# Nanobody mutations against a YdhG-like domain-containing protein

The target was a YdhG-like domain-containing protein from unclassified Bacteroidota.

Target sequence: MLGKYNHVDEYMQHLPSWMQPVFNQVRMLLLTFPEVTEKIRYNTPFYDCNGKMMIYFTVFQKTKLVLGFCNGYLLTDDVGILLHNQKQKYIRHWEFMHGAFIQDELLVQYIQQAINVSIHLQQTKHERKTR

Starting nanobody, numbered sequentially along the chain: QVQLQESGGGLVQPGGSLRLSCAASGTGSSGLYMGWYRQAPGKERELVASIILPNDIDYAESVEGRFTISRDNVKNTLYLQMNSLKPEDTAMYYCRDESFNSWGQGTQVTVSS

Here is the predicted structure of the unmutated complex.
């Protein structure tokens, strides 16, 4: 059986040491939003919007810390920070490499967009299903 | 230290079905970012199907509509349901954990009369 993390703090402590301050900085910004709840899914930190998957962390090849946007295809990315893998239809990744600097204001803008998208999708599904 | 074990390969007639399984074990594996690849003799290894999160699934054009990737998070197992098999599907099939770049040893699928 896979070793399971009980809490996001345990997950963070198993990251490469250089990733830990970046992880904590992004995590703290996510948790400033009242719509956002933190939980472990797939042994990975997820940040749900009103109970629906929105944002997650992952690691790619132990060299990149990744912030994944579940509905990233719907975000406006004028800066070009979100990576588009040709084979990924919905998810977009913001990758952090060793030595990355983060502008908190830019990150907040993307998080706010993701929240807005998530709420919109939830409202349209709800309105369609209410008679 | 993710370990992957594939199973379910074998010999099948054209039009038949097989279900491949990939059991993941070890510490640090998330199962979040998984894929199936195949390599026929003399060819490069190619992506067959990948899954990230519940809704982002990608299939190679040659298998779309015939193959289905899925997973069971309780058993921590990745599946590839292969229907309407064709001789060109003959290959060694590999499971991959994309996050850790970990590969299984592969399971042989042979589609032949």
């Amino acid at each position: 059986m896979l070793g399971k993390y009980n809490h996001v703090d345990e997950y963070m402590q198993h990251l490469p040491s250089w990733m830990q301050p970046v992880f904590n900085q992004v995590r703290m910004l996510l948790l400033t939003f009242p719509e956002v709840t933190e939980k472990i899914r797939y042994n990975t930190p997820f940040y749900d919007c009103n109970g629906k998957m929105m944002i997650y962390f992952t690691v790619f090849q132990k060299t990149k810390l990744v912030l994944g946007f579940c509905n990233g295809y719907l975000l406006t990315d004028d800066v070009g920070i979100l990576l588009h893998n040709q084979k990924q239809k919905y998810i977009r990744h913001w990758e952090f490499m060793h030595g990355a600097f983060i502008q908190d204001e830019l990150l907040v803008q993307y998080i706010q967009q993701a929240i807005n998208v998530s709420i919109h999708l939830q409202q349209t599904k709800h309105e369609r299903k209410t008679r | 230290q993710v370990q992957l074990q594939e199973s379910g390969g074998g010999l099948v007639q054209p039009g038949g079905s097989l279900r491949l399984s990939c059991a993941a074990s070890g510490t640090g594996s998330s199962g979040l970012y998984m894929g199936w690849y195949r390599q026929a003799p003399g060819k490069e290894r190619e992506l067959v199907a990948s899954i990230i999160l519940p809704n982002d699934i990608d299939y190679a054009e040659s298998v779309e509509g015939r193959f289905t990737i899925s997973r069971d998070n309780v058993k921590n197992t990745l599946y590839l349901q292969m229907n309407s098999l064709k001789p060109e599907d003959t290959a060694m099939y590999y499971c991959r954990d994309e996050s850790f770049n970990s590969w299984g040893q592969g399971t042989q699928v042979t589609v032949s009369s």

All structures and binding outcomes here are predictions drawn from modelled interfaces, not measurements.

## The three binding loops

The first mutant changed the nanobody's Ile52 to Tyr and Phe100 to Tyr, and computed binding went up. In CDR2, residue 52 moved its packing from target Ile91 to Gln88. In CDR3, Phe100 had rested on target Lys62, whereas Tyr100 only grazed Met1 and Gln61. Binder Tyr33 also gained hydrogen bonds to target Tyr56 and His93. Neither mutation could be credited alone, and both were kept in the best design so far, the incumbent.

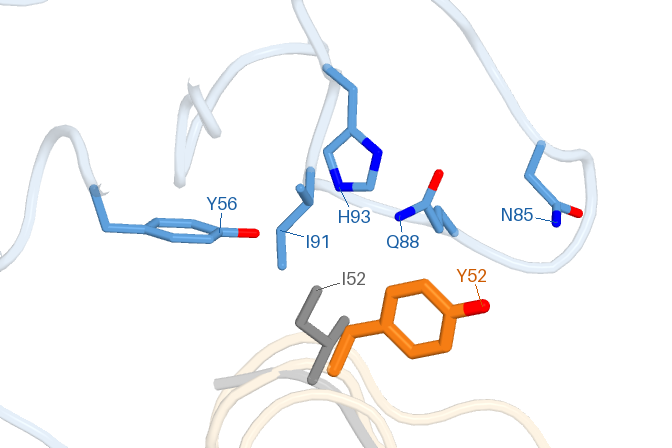
Ile52 to Tyr, with the old side chain gray, the new one orange, and target residues including Gln88 and Ile91 blue. Here and below, any dashes link polar atoms that lie close in one sampled model; the discussion ignores those that don't recur across predictions.

Changing Gly28 to Ile in CDR1 raised computed binding. Glycine had merely brushed target Met1 and Leu2, but isoleucine packed against Tyr11, His14 and Leu15, probably burying more nonpolar surface. Binder Ser29 gained a hydrogen bond to target Tyr11, although binder Leu32 lost some packing. This mutant became the incumbent.

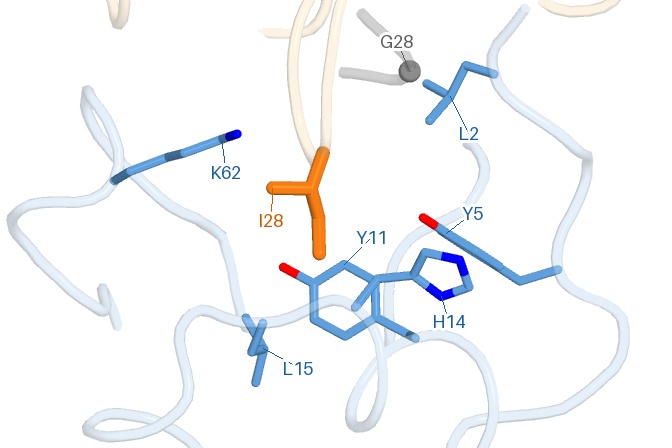
Gly28 to Ile near target Tyr11, His14 and Leu15, with the old binder laid onto the new pose.

With Ser29 to Tyr and Tyr52 to Leu together, computed binding went down sharply. Serine had hydrogen-bonded to target Tyr11 and fitted against Thr58 and Val59; in a shifted pose, tyrosine made only a backbone hydrogen bond to Asn43. Residue 52 left target Lys87 and Gln88 for Ile91. Either mutation could have been responsible, and neither was kept.

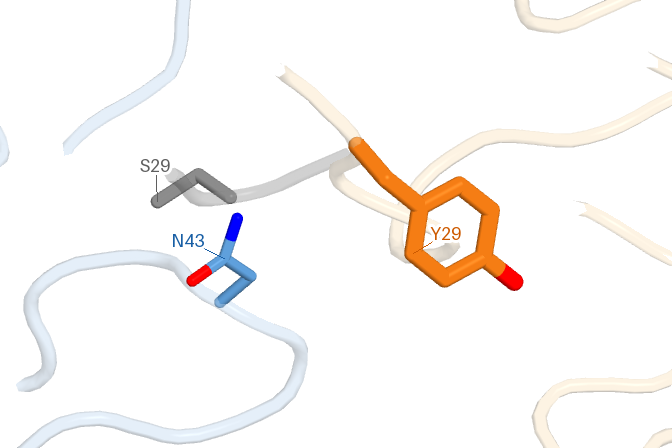
Ser29 to Tyr near target Asn43, with the old binder laid onto the new pose.

Mutating Ser99 to Leu sent computed binding far down. Serine had lain against target Phe60 and shared a main-chain hydrogen bond with Gln61. The mutant could not be placed reliably, so crowding of that close backbone pairing was only a possible explanation. The incumbent stood.

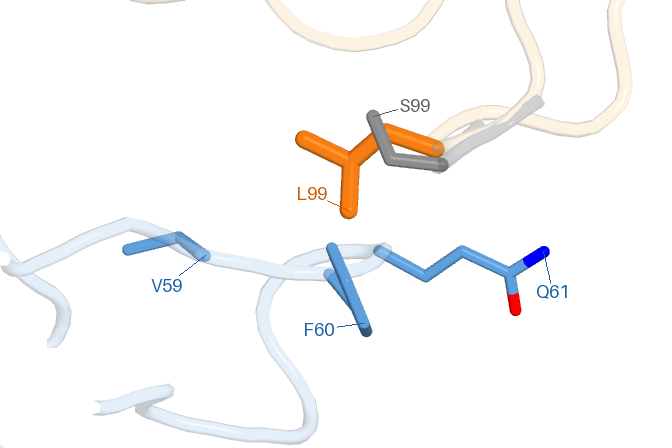
Ser99 to Leu, overlaid on the incumbent's pose beside target Val59, Phe60 and Gln61.

Ser29 to Asp lowered computed binding. Aspartate formed a hydrogen bond to target Thr58, but gave up serine's bond to Tyr11 and its packing on Thr58 and Val59. The site apparently suited a small, neutral hydroxyl better than a charged group, and serine stayed.

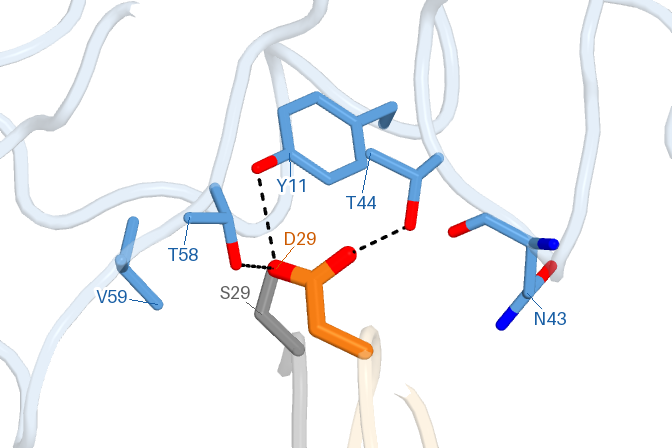
Ser29 to Asp among target Tyr11, Thr58 and Val59.

## CDR2 and the surface around target Ile91

When Pro54 was changed to Leu, computed binding fell steeply. Proline had nestled among target Tyr42, Phe46, Met53, Cys70 and Ile91, while leucine reached only Tyr90 and Ile91. The pose shifted, and binder Ile28 and Ser29 lost their contacts with target Tyr11. Hydrophobicity alone seemed insufficient here, and the mutation was discarded.

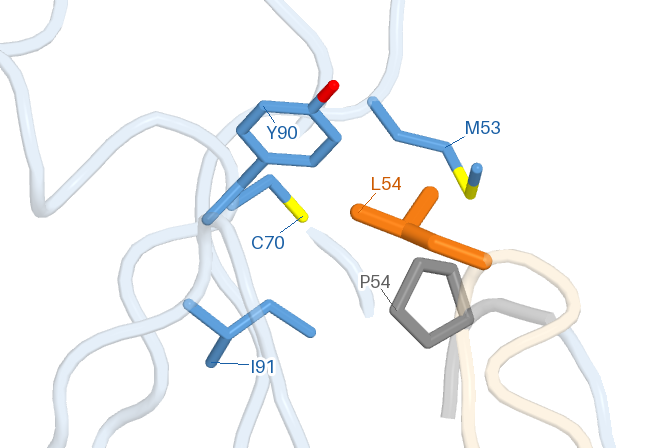
Pro54 to Leu near target Tyr90 and Ile91, with the old binder laid onto the new pose.

Pro54 to Ser also drove computed binding far down, leaving the incumbent in place. No dependable pose emerged. Serine lacks both proline's nonpolar ring and its restraint on the backbone, and either loss might have mattered.

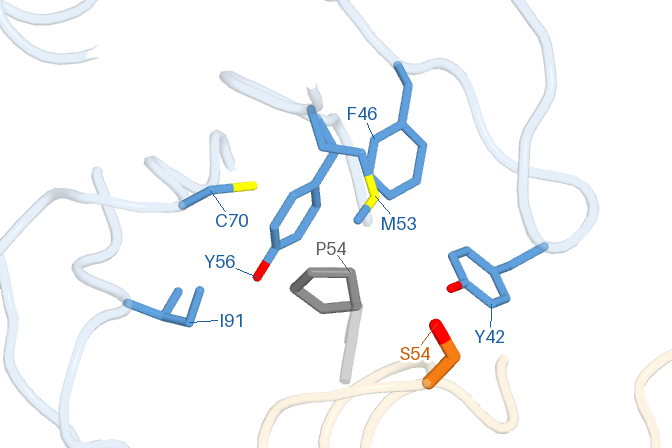
Pro54 to Ser, overlaid on the incumbent's pose near target Tyr42, Phe46 and Ile91.

The mutation of Asp56 to Thr brought a large drop in computed binding. Aspartate had packed against target Gln88 and Ile91 and hydrogen-bonded to the backbone of Lys89. The mutant's placement was uncertain, but a shorter, branched side chain plausibly could not match the carboxylate's reach. Aspartate was retained.

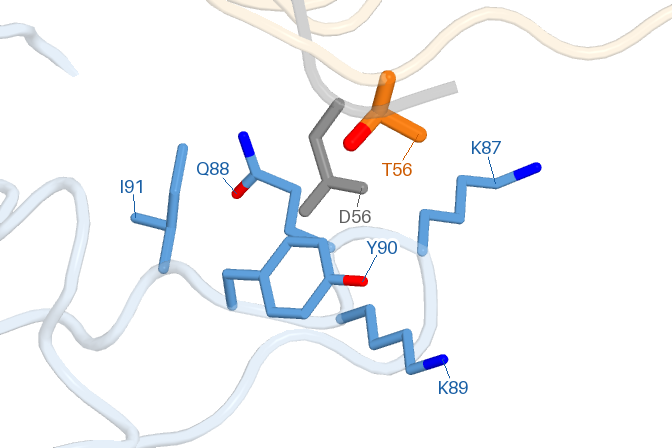
Asp56 to Thr beside the target stretch from Lys87 to Ile91.

## CDR3 and CDR2, facing target Gln61 and Tyr42

For Asn101 to Pro, computed binding went down. Proline packed against target Gln61, which asparagine had only skimmed, yet CDR1 lost contacts with target Lys62, His14 and Tyr11. Losses elsewhere appeared to outweigh the local gain, and the incumbent remained.

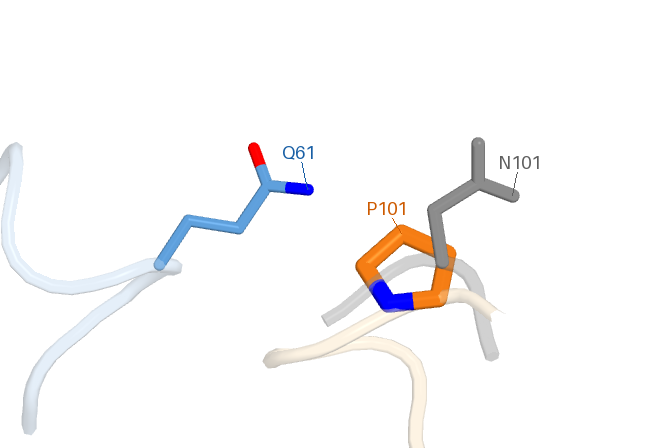
Asn101 to Pro beside target Gln61.

A mutant combining Pro54 to Trp with Asn55 to Met lowered computed binding and was set aside. Of proline's target partners, tryptophan kept only Tyr42. Methionine reached target Cys70 and Tyr90, whereas asparagine had just grazed Tyr42. One position thus lost packing as the other gained it, and their effects could not be separated.

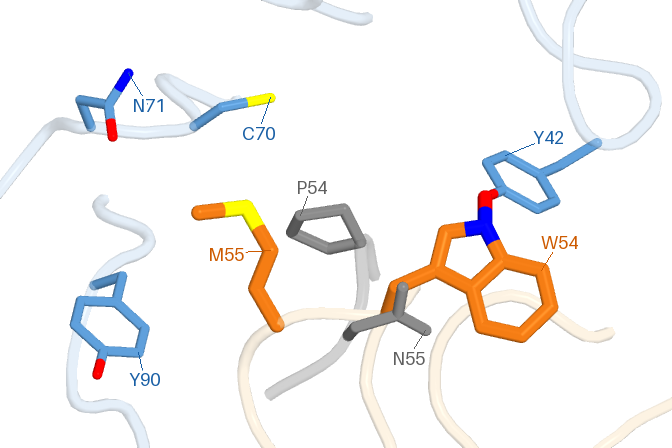
Pro54 to Trp and Asn55 to Met near target Tyr42, Cys70 and Tyr90, with the old binder laid onto the new pose.

Changing Tyr100 to Ser took computed binding down. In the incumbent, tyrosine lay against target Gln61 and Lys62; serine scarcely reached Gln61, and binder Ser29 lost its bond to target Tyr11. The large ring, which was kept, may have helped to seat the other loops.

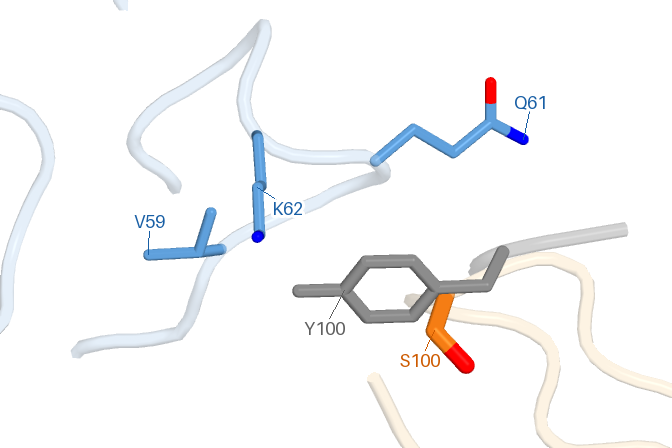
Tyr100 to Ser near target Val59, Gln61 and Lys62.

With Leu53 to Arg, computed binding dropped far below the incumbent's. Leucine had packed among target Tyr42, Phe46 and Tyr56, with a backbone hydrogen bond to Tyr56. The discarded mutant had no trustworthy pose, but a long, charged side chain probably fitted this aromatic patch poorly.

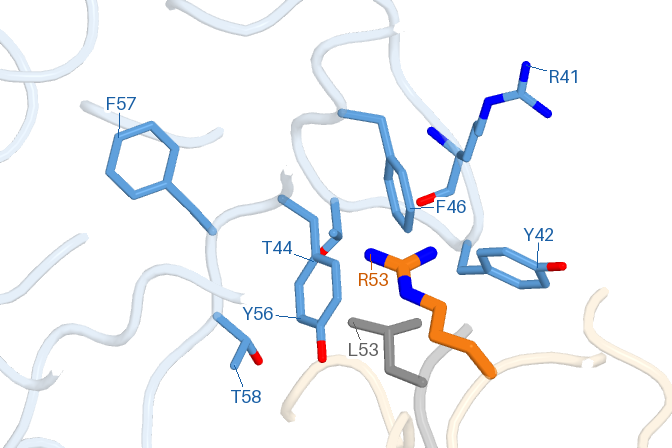
Leu53 to Arg, overlaid on the incumbent's pose near target Tyr42, Phe46 and Tyr56.

Tyr100 to Gly pushed computed binding sharply down and left the pose unresolved. Glycine removed the side chain that had met target Gln61 and Lys62, and may also have loosened CDR3, which would explain a larger loss than with serine. Tyrosine stayed.

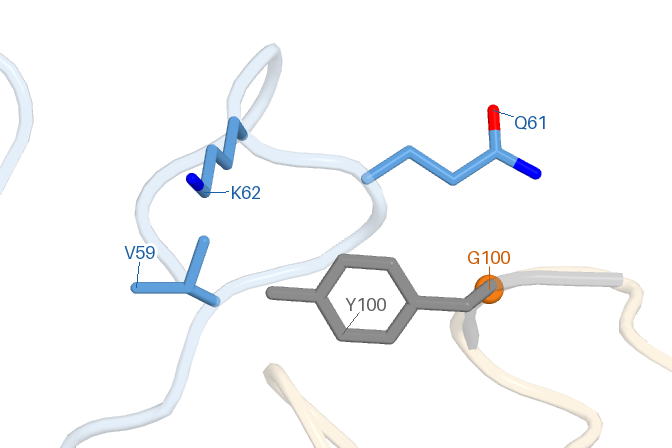
Tyr100 to Gly, overlaid on the incumbent's pose near target Gln61 and Lys62.

## CDR1 and CDR2 across the target's strands

Pairing Ser29 to Ile with Leu53 to Gly made computed binding fall heavily. The mutations removed both the hydroxyl that had bonded to target Tyr11 and the side chain that had covered the aromatic patch. The mutant could not be positioned with confidence, nor the loss apportioned, and both changes were dropped.

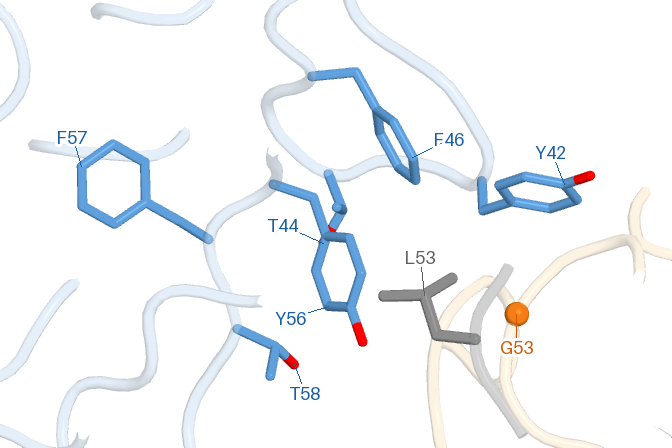
Leu53 to Gly, overlaid on the incumbent's pose near target Tyr42, Phe46 and Tyr56.

Leu32 to Thr came together with Asp56 to Ser, and computed binding went far down. Threonine preserved leucine's packing on target Thr44 and added a hydrogen bond to Thr58. Serine, however, lost aspartate's bond to the target Lys89 backbone and only brushed Lys87 and Gln88. The pose shifted, separating CDR1 from target Tyr11. The result was consistent with a need for Asp56 without isolating it, and the incumbent held.

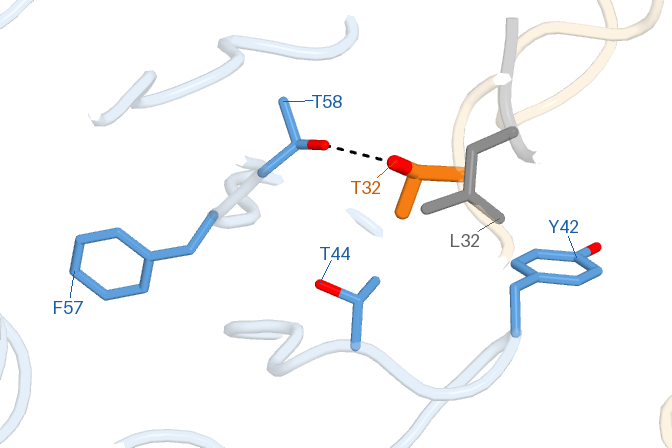
Leu32 to Thr near target Tyr42, Thr44 and Thr58.

## CDR2 and the patch around target Cys70

On changing Pro54 to Thr, computed binding declined steeply, and no reliable pose was found. Proline, with its packing against target Tyr42, Phe46 and nearby residues, was retained. Polar and nonpolar replacements had now both fared poorly, suggesting that its compact shape or rigidity mattered.

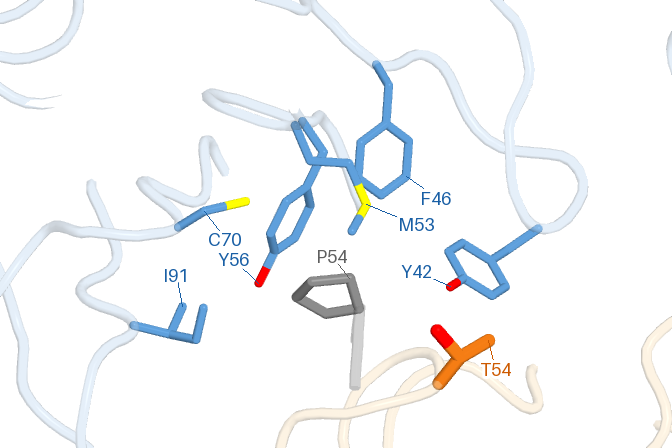
Pro54 to Thr, overlaid on the incumbent's pose near target Tyr42, Phe46 and Cys70.

With Asn55 to Ile, computed binding went up sharply. Asparagine had made only glancing contact with target Tyr42, whereas isoleucine packed against Met53, Cys70, Tyr90 and Ile91, partly taking over surface that binder Pro54 had covered. Burying this largely nonpolar patch probably drove the gain. Binder Glu98 also formed a salt bridge with target Lys87, while binder Tyr33 lost its packing on target Thr58. This mutant became the incumbent.

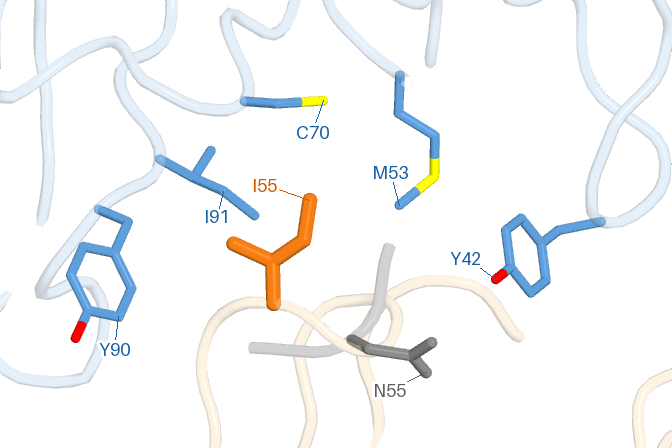
Asn55 to Ile among target Met53, Cys70, Tyr90 and Ile91.

## The whole interface

The best design carried Gly28 to Ile, Ile52 to Tyr, Asn55 to Ile and Phe100 to Tyr. Its computed binding was far above the starting nanobody's, and its interface was predicted with confidence.

Final sequence: QVQLQESGGGLVQPGGSLRLSCAASGTISSGLYMGWYRQAPGKERELVASIYLPIDIDYAESVEGRFTISRDNVKNTLYLQMNSLKPEDTAMYYCRDESYNSWGQGTQVTVSS

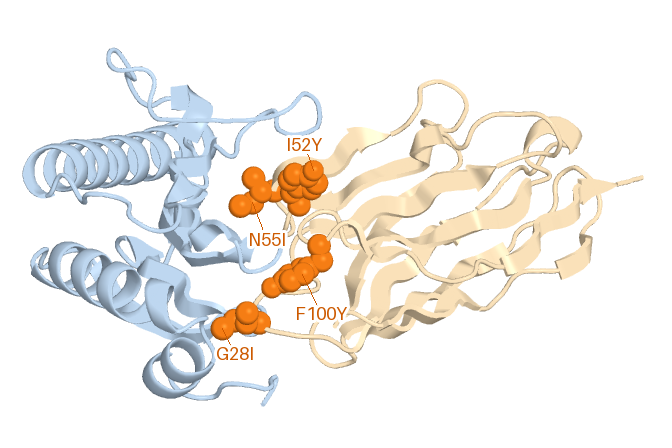
The final complex, with the target pale blue, the binder pale orange and the side chains that differ from the start as orange spheres.

The predictions favored hydrophobic binder side chains on three target patches: Ile28 against Tyr11, His14 and Leu15; Leu53 against Tyr42, Phe46 and Tyr56; and Ile55 against Met53, Cys70, Tyr90 and Ile91. Around these, they favored a rigid proline at binder position 54, small serines at 29 and 99, an aspartate at 56 to bond with the target backbone, and an aromatic ring at 100. Binder Tyr33 and Tyr52 added packing and hydrogen bonds, though neither was tested alone.

The predictions disfavored aspartate at 29, arginine at 53, added bulk at 99, small residues at 100, proline at 101, and every tested replacement of Pro54 or Asp56. A new local contact did not raise computed binding in mutants where CDR1 lost its hydrogen bond to target Tyr11.